# An antibody Fv against a Rieske domain-containing protein

A methionine on a short helix sits at the centre of this site, surrounded by side chains from the antibody's VH domain. The target is a Rieske domain-containing protein, and the binder is an Fv. Every structure and binding effect described here is predicted by computation, not measured.

Target sequence: MSRVEAQTMAFDPPEASPGPWIDIGAAEDLPPGTMQRYESEGQRILIANIDGTPFAVDDTCTHEDASLYMGALQGDKVKCPLHGSRFCLRDGRALDEPAEIDLVCYPARFQNSRVEIVLTPRLD

Starting Fv: VH: QITLKESGPTLVKPTQTLTLTCTVSGFSHTNYRDNWIRQPPGKALEWLGVIDQFDEKYYNAAFMSRLTITKDNSKNQVVLTMNNMDPVDTATYYCARLDLRIFPYRLDYWGQGTLVTVSS VL: DIQMTQSPSSLSASVGDRVTITCKASQDIGDDLAWYQQKPGKAPKLLIYDASTLQTGVPDRFSGSGYGTDFTFTISSLQPEDIATYFCQQYFNLPLTFGQGTKLEIK

Backbone model:
Amino acid sequence: MSRVEAQTMAFDPPEASPGPWIDIGAAEDLPPGTMQRYESEGQRILIANIDGTPFAVDDTCTHEDASLYMGALQGDKVKCPLHGSRFCLRDGRALDEPAEIDLVCYPARFQNSRVEIVLTPRLD
Amino acid sequence: QITLKESGPTLVKPTQTLTLTCTVSGFSHTNYRDNWIRQPPGKALEWLGVIDQFDEKYYNAAFMSRLTITKDNSKNQVVLTMNNMDPVDTATYYCARLDLRIFPYRLDYWGQGTLVTVSS
Amino acid sequence: DIQMTQSPSSLSASVGDRVTITCKASQDIGDDLAWYQQKPGKAPKLLIYDASTLQTGVPDRFSGSGYGTDFTFTISSLQPEDIATYFCQQYFNLPLTFGQGTKLEIK
């Protein structure tokens, strides 16, 4: 993390120190334009590879609790299978009614040919 | 190469339970979803439901009260169970698999289908 | 449920003709639409997805267009092997729904 000790400006608080990073699988199993679901102890997280960059969000659609993994990946957006609401995977923003509540996002990275995430929500 | 094959009875009497099995071979994995779809003679295809590797299921509301889809991963099988069959349920039944690494609801891989006739 | 309405229900054309089939959705589905070919006694074969993208291995005489509610499928120069029923399918929402099909015959 190139900003481990960096002080951020008042409008850019220090990024949360991510960790622990959890290895959830091989990077080769998440090629660009695909998604997978991680599940542990009731927590369900959707991970997508958008043009070589992994993004992680809650798997549960905020409108009707449908699994977004059962939906469709469309570029950097995921569409809920029940009512077609889309969410931006980069920041979790709900883009289409009926969903009005944003998804929680999580840190994600490729490291040593693995997909890694942090189960603590990302601040932005 | 992925292949799918439906197996089960081809003749069922009214009120009986239909059980169909889809055997999948030539594949690698967990990034797929399995669907059951039927086509009554001379009519449009009807989607029945879907199951994923986590046993998450979605059923068409029109069939929901009498439909169950299950998986047997040790045998690479997806099973359709439909209760209380009626002559209007006569159709060719297909299983189909979506490749989640591409796009989840375009149906890339289909079995050949099996005709199930429901009559006395 | 999203209703898919196809026109025409049947069509006769000569080899070499341009053939056009339309599909209308009961609500806006963006480009979440596929076109299939089904020959008698066979499973459907995917031809086009995302309204206009040709599936791998499909001849380029097949094409699709449209967005929202109105979609068009075209065969630019009909070949004898194109005798089949063609239908659209939306995948905007579950349940997946299909057009009733267009039976294509050669004169």

Numbering is sequential along each chain, with no antibody scheme. Binder residues are labelled VH or VL, and the rest belong to the target. VH faces that methionine, Met70, along with Tyr69 and Arg37, while VL meets the stretch from Lys79 to Gly84. Each mutant is compared with the parent, the best design so far.

## The VL contact loop and the VH rim around Met70

VL Asn93Asp alters a CDR-L3 residue that rests against Leu82 and His83 and hydrogen-bonds to the Gly84 backbone. The variant shows poorer predicted binding, so the parent stays. Its pose is too uncertain to read, but aspartate may suffer from bringing a charge and losing the amide's hydrogen-bond donor.

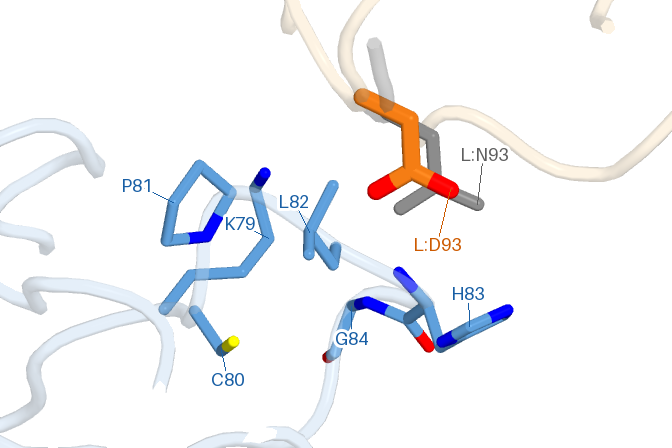
VL Asn93Asp beside Leu82, His83 and Gly84, with the old side chain gray, the new one orange and target residues blue. These views use one predicted model apiece and draw its polar contacts as dashes; only those that persist from model to model count as bonds in the text.

VH Glu56Thr, in CDR-H2, replaces a glutamate that forms salt bridges with Arg37 and Arg44. What it produces is tighter predicted binding, and this mutant becomes the parent. Threonine hydrogen-bonds to Arg37 and leans on Met70. A compact, partly nonpolar side chain may be worth more here than flexible ion pairs competing with water.

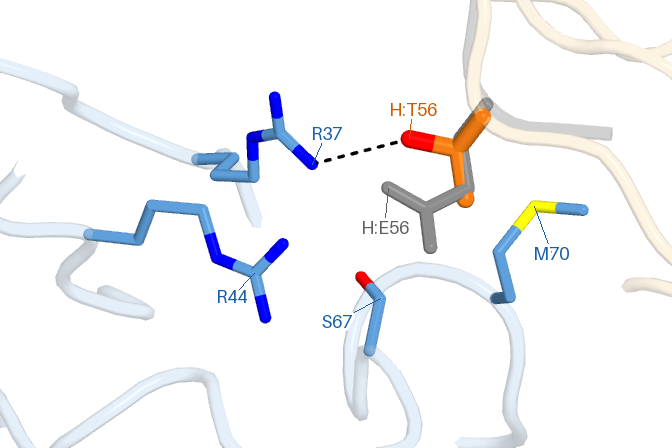
VH Glu56Thr near Arg37, Arg44 and Met70.

VH Arg33Ile changes a CDR-H1 arginine that lies against Met70 and hydrogen-bonds to the backbone of Tyr69, Met70 and Gly71. My expectation is that it greatly weakens binding. No reliable pose emerges, though isoleucine's inability to donate side-chain hydrogen bonds is a plausible cause.

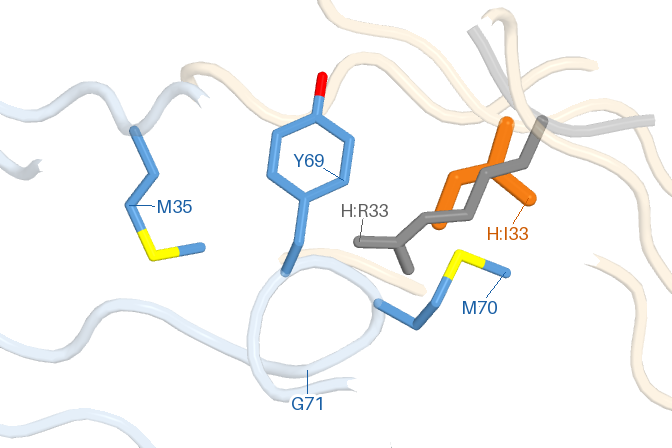
VH Arg33Ile facing Tyr69, Met70 and Gly71.

VL Asn93Val revisits the asparagine, which in the current parent only grazes Lys79, Pro81, Leu82 and His83. I'd call it a winner for predicted binding, and it is carried forward. Valine settles against Pro81, Leu82 and His83, suggesting that this target loop prefers a nonpolar partner.

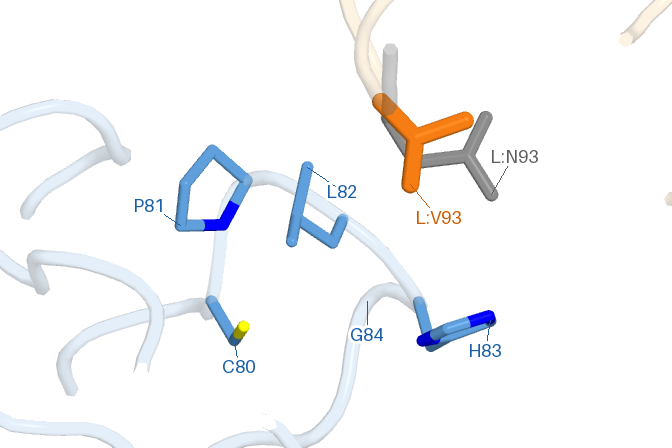
VL Asn93Val beside Pro81, Leu82 and His83.

## CDR-H2 and CDR-H3

VH Asp52Gly removes a side chain that contacts Tyr69 and Met70. The glycine form is predicted to grip the target less tightly and is dropped. Glycine hardly reaches Met70, and VH Phe54 loses its contact with Tyr69. The aspartate probably both fills space and helps hold CDR-H2 in shape.

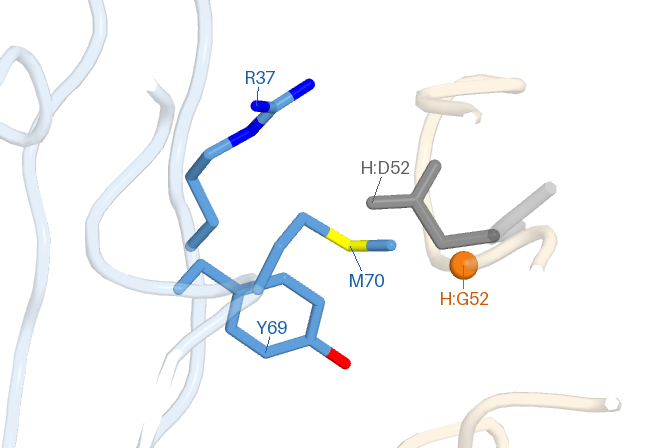
VH Asp52Gly near Arg37, Tyr69 and Met70.

VH Phe103Leu changes a CDR-H3 residue with no lasting target contact. After this mutation, the binder is expected to bind about as before, so the parent stands. Leucine merely brushes Gly33, consistent with a peripheral position.

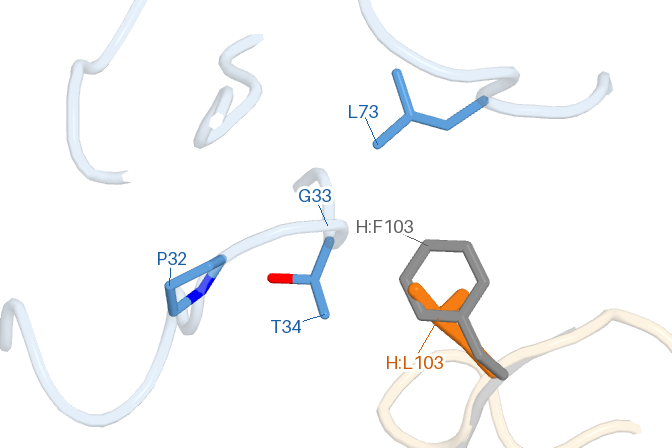
VH Phe103Leu near Pro32, Gly33 and Thr34.

VH Tyr105Lys replaces a ring that only skims Gly71. The variant shows poorer computed binding and is set aside. Lysine finds no steady partner. VH Arg101 and VH Ile102 gain contacts with Ala72 and Met35, respectively, but VH Leu100 leaves Tyr69, and the hydrogen bonds from VH Arg33 to Gly71 and VL Phe92 to Lys79 disappear. The tyrosine may therefore help seat the Fv despite touching so little.

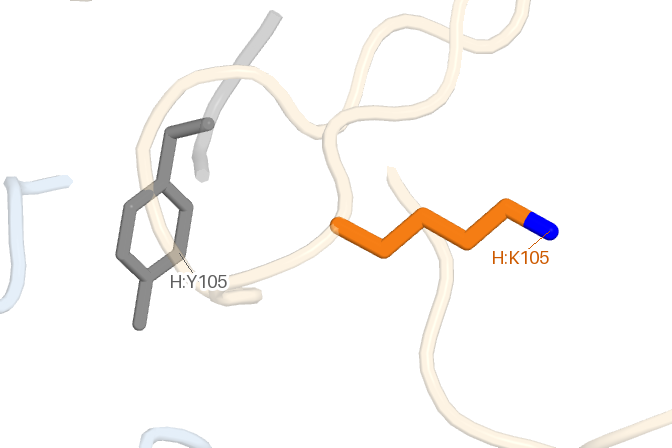
VH Tyr105Lys, with the old binder laid onto the new pose and no target residue close enough to draw.

VH Val50Ile enlarges a side chain that touches Met70. What it produces is essentially unaltered predicted binding, and valine stays. Isoleucine touches Met70 too, so the extra carbon seems tolerated without adding anything useful.

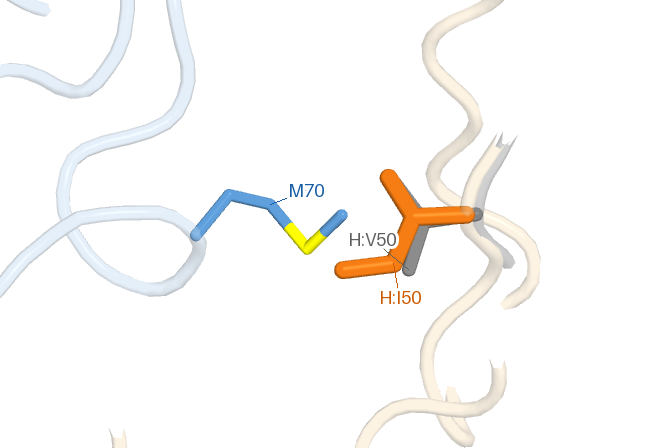
VH Val50Ile beside Met70.

## The target strand from Met35 to Arg37

VH Asn31Ser shortens a CDR-H1 residue that hydrogen-bonds to Tyr69 and the Met35 backbone. My expectation is that it strengthens binding, and the mutant becomes the parent. Serine bonds to Gln36 instead. Its short hydroxyl side chain may fit the strand more comfortably, although the contacts alone do not explain the gain.

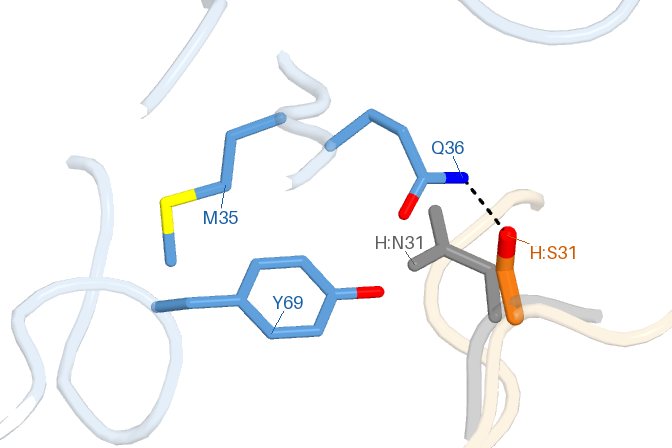
VH Asn31Ser near Met35, Gln36 and Tyr69.

VH Thr56Tyr puts a ring where threonine bonds to Arg37 and touches Met70. I'd call it a loser for predicted binding, so threonine stays. Tyrosine lies against Arg37, Ser67 and Met70, and VH Asp52 gains a salt bridge to Arg37. The added contact apparently does not repay the extra bulk or the loss of threonine's hydrogen bond.

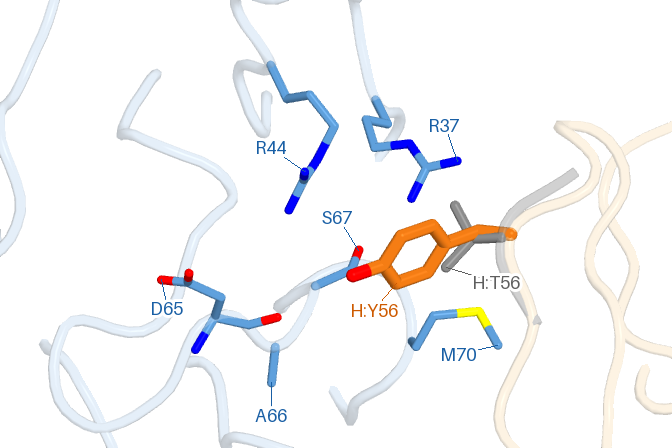
VH Thr56Tyr near Arg37, Ser67 and Met70.

## Tyr69 and the surrounding surface

VH Arg33Phe exchanges the arginine that bonds to the backbone from Tyr69 to Gly71 for an aromatic ring. This form is predicted to grip less tightly and is not kept. The ring rests on Tyr69 and Met70, while VH Tyr105 now touches Met70 and bonds to its backbone. Those contacts seem an incomplete substitute for arginine's hydrogen bonds.

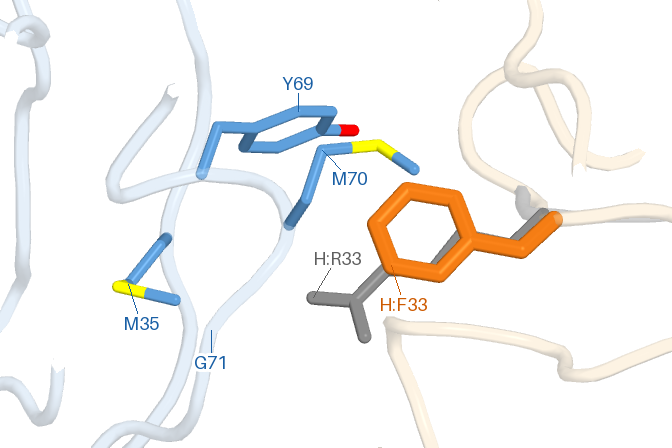
VH Arg33Phe facing Tyr69, Met70 and Gly71.

VH Phe54Ala removes the CDR-H2 ring that lies against Arg37 and Tyr69. After this mutation, the binder is expected to bind much more loosely, and the parent stands. Alanine scarcely reaches Arg37. New contacts join VH Asp52 to Arg37, VH Pro104 to Ala72 and VH Tyr105 to the Met70 backbone, but apparently cannot replace the ring's broad surface.

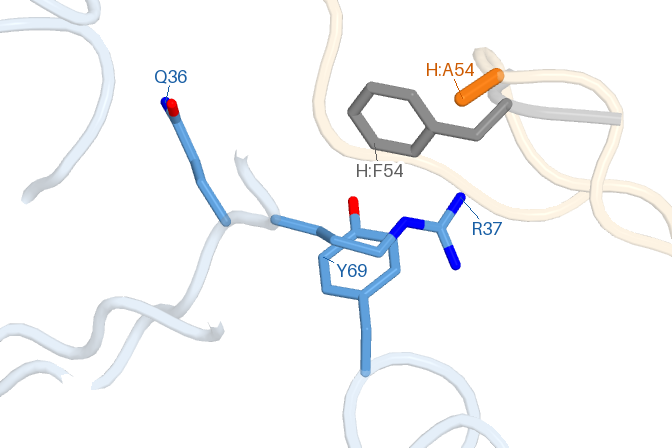
VH Phe54Ala near Gln36, Arg37 and Tyr69.

VH Arg101Leu replaces a CDR-H3 arginine that touches Asp29 and forms a salt bridge with it. The variant shows essentially unchanged predicted binding, so arginine remains. Leucine makes no persistent contact, suggesting that the ion pair contributes little, perhaps because water solvates both charges well.

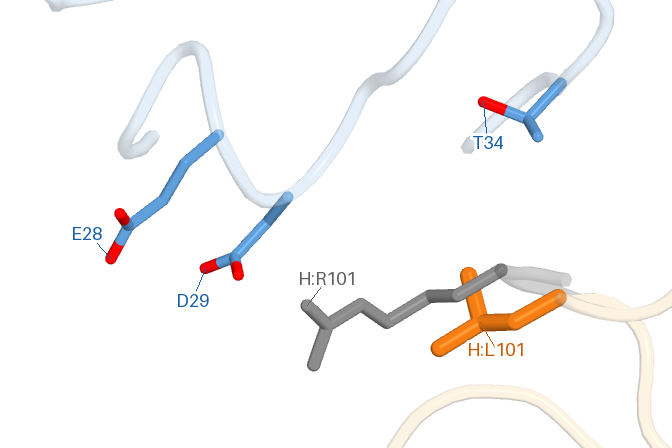
VH Arg101Leu near Glu28, Asp29 and Thr34.

VH Phe54Thr puts a small polar side chain in place of the ring on Arg37 and Tyr69. What it produces is much weaker predicted binding, and it is dropped. Threonine hydrogen-bonds to Arg37 but no longer covers Tyr69. As with alanine, lost aromatic packing is the likely cost.

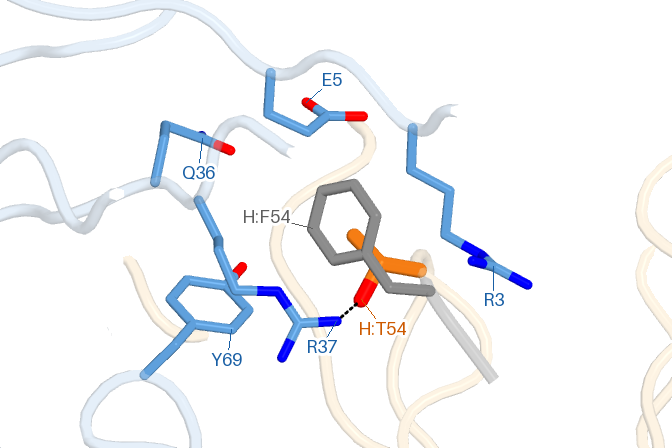
VH Phe54Thr near Gln36, Arg37 and Tyr69.

VH Arg33Met places a long, uncharged side chain where arginine touches Met70 and bonds to the surrounding backbone. My expectation is that it greatly weakens binding, so the parent stays. Methionine keeps the Met70 contact, VH Tyr105 meets Met70 and bonds to its backbone, and VH Arg101 reaches Thr34. Arginine's hydrogen bonds are gone, however, which points to its guanidinium group as the part that matters.

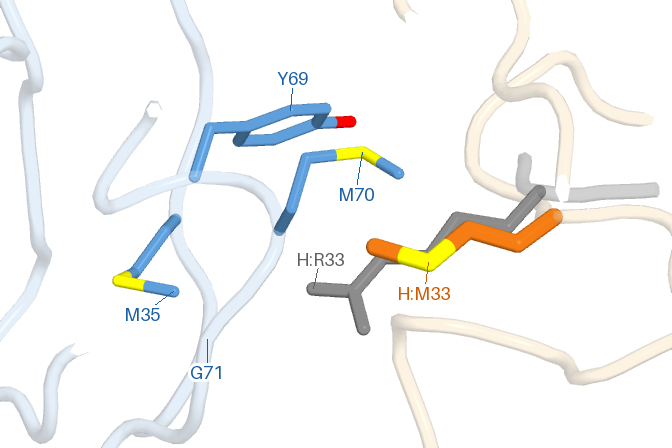
VH Arg33Met facing Tyr69, Met70 and Gly71.

## The whole interface

The best design of the series combines VH Asn31Ser/Glu56Thr with VL Asn93Val. It is predicted to bind far better than the start, with moderate confidence in the modelled interface.

Final Fv: VH: QITLKESGPTLVKPTQTLTLTCTVSGFSHTSYRDNWIRQPPGKALEWLGVIDQFDTKYYNAAFMSRLTITKDNSKNQVVLTMNNMDPVDTATYYCARLDLRIFPYRLDYWGQGTLVTVSS VL: DIQMTQSPSSLSASVGDRVTITCKASQDIGDDLAWYQQKPGKAPKLLIYDASTLQTGVPDRFSGSGYGTDFTFTISSLQPEDIATYFCQQYFVLPLTFGQGTKLEIK

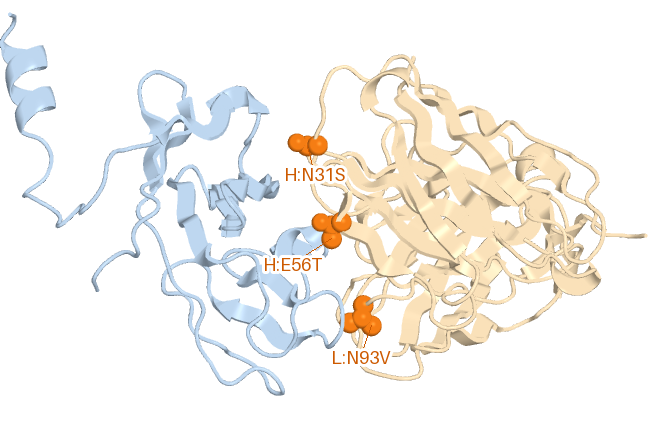
The final complex, with the target pale blue, the binder pale orange and the side chains that differ from the start as orange spheres.

The predictions favor an interface built around Tyr69 and Met70. VH Arg33 supplies hydrogen bonds to the target backbone, and VH Phe54 lays an aromatic face across Arg37 and Tyr69. VH Asp52 and VH Tyr105 are worth keeping, probably because they support neighbouring contacts.

Around that core, the predictions favor compact side chains: serine at VH 31 for Gln36, threonine at VH 56 for Arg37 and Met70, and nonpolar valine at VL 93 for Pro81 to His83. VH 50, 101 and 103 tolerate the substitutions tried. The choices predicted to weaken binding, and so to avoid, are hydrophobic replacements at VH 33, small residues at VH 54, glycine at VH 52, lysine at VH 105, a bulky ring at VH 56 and aspartate at VL 93.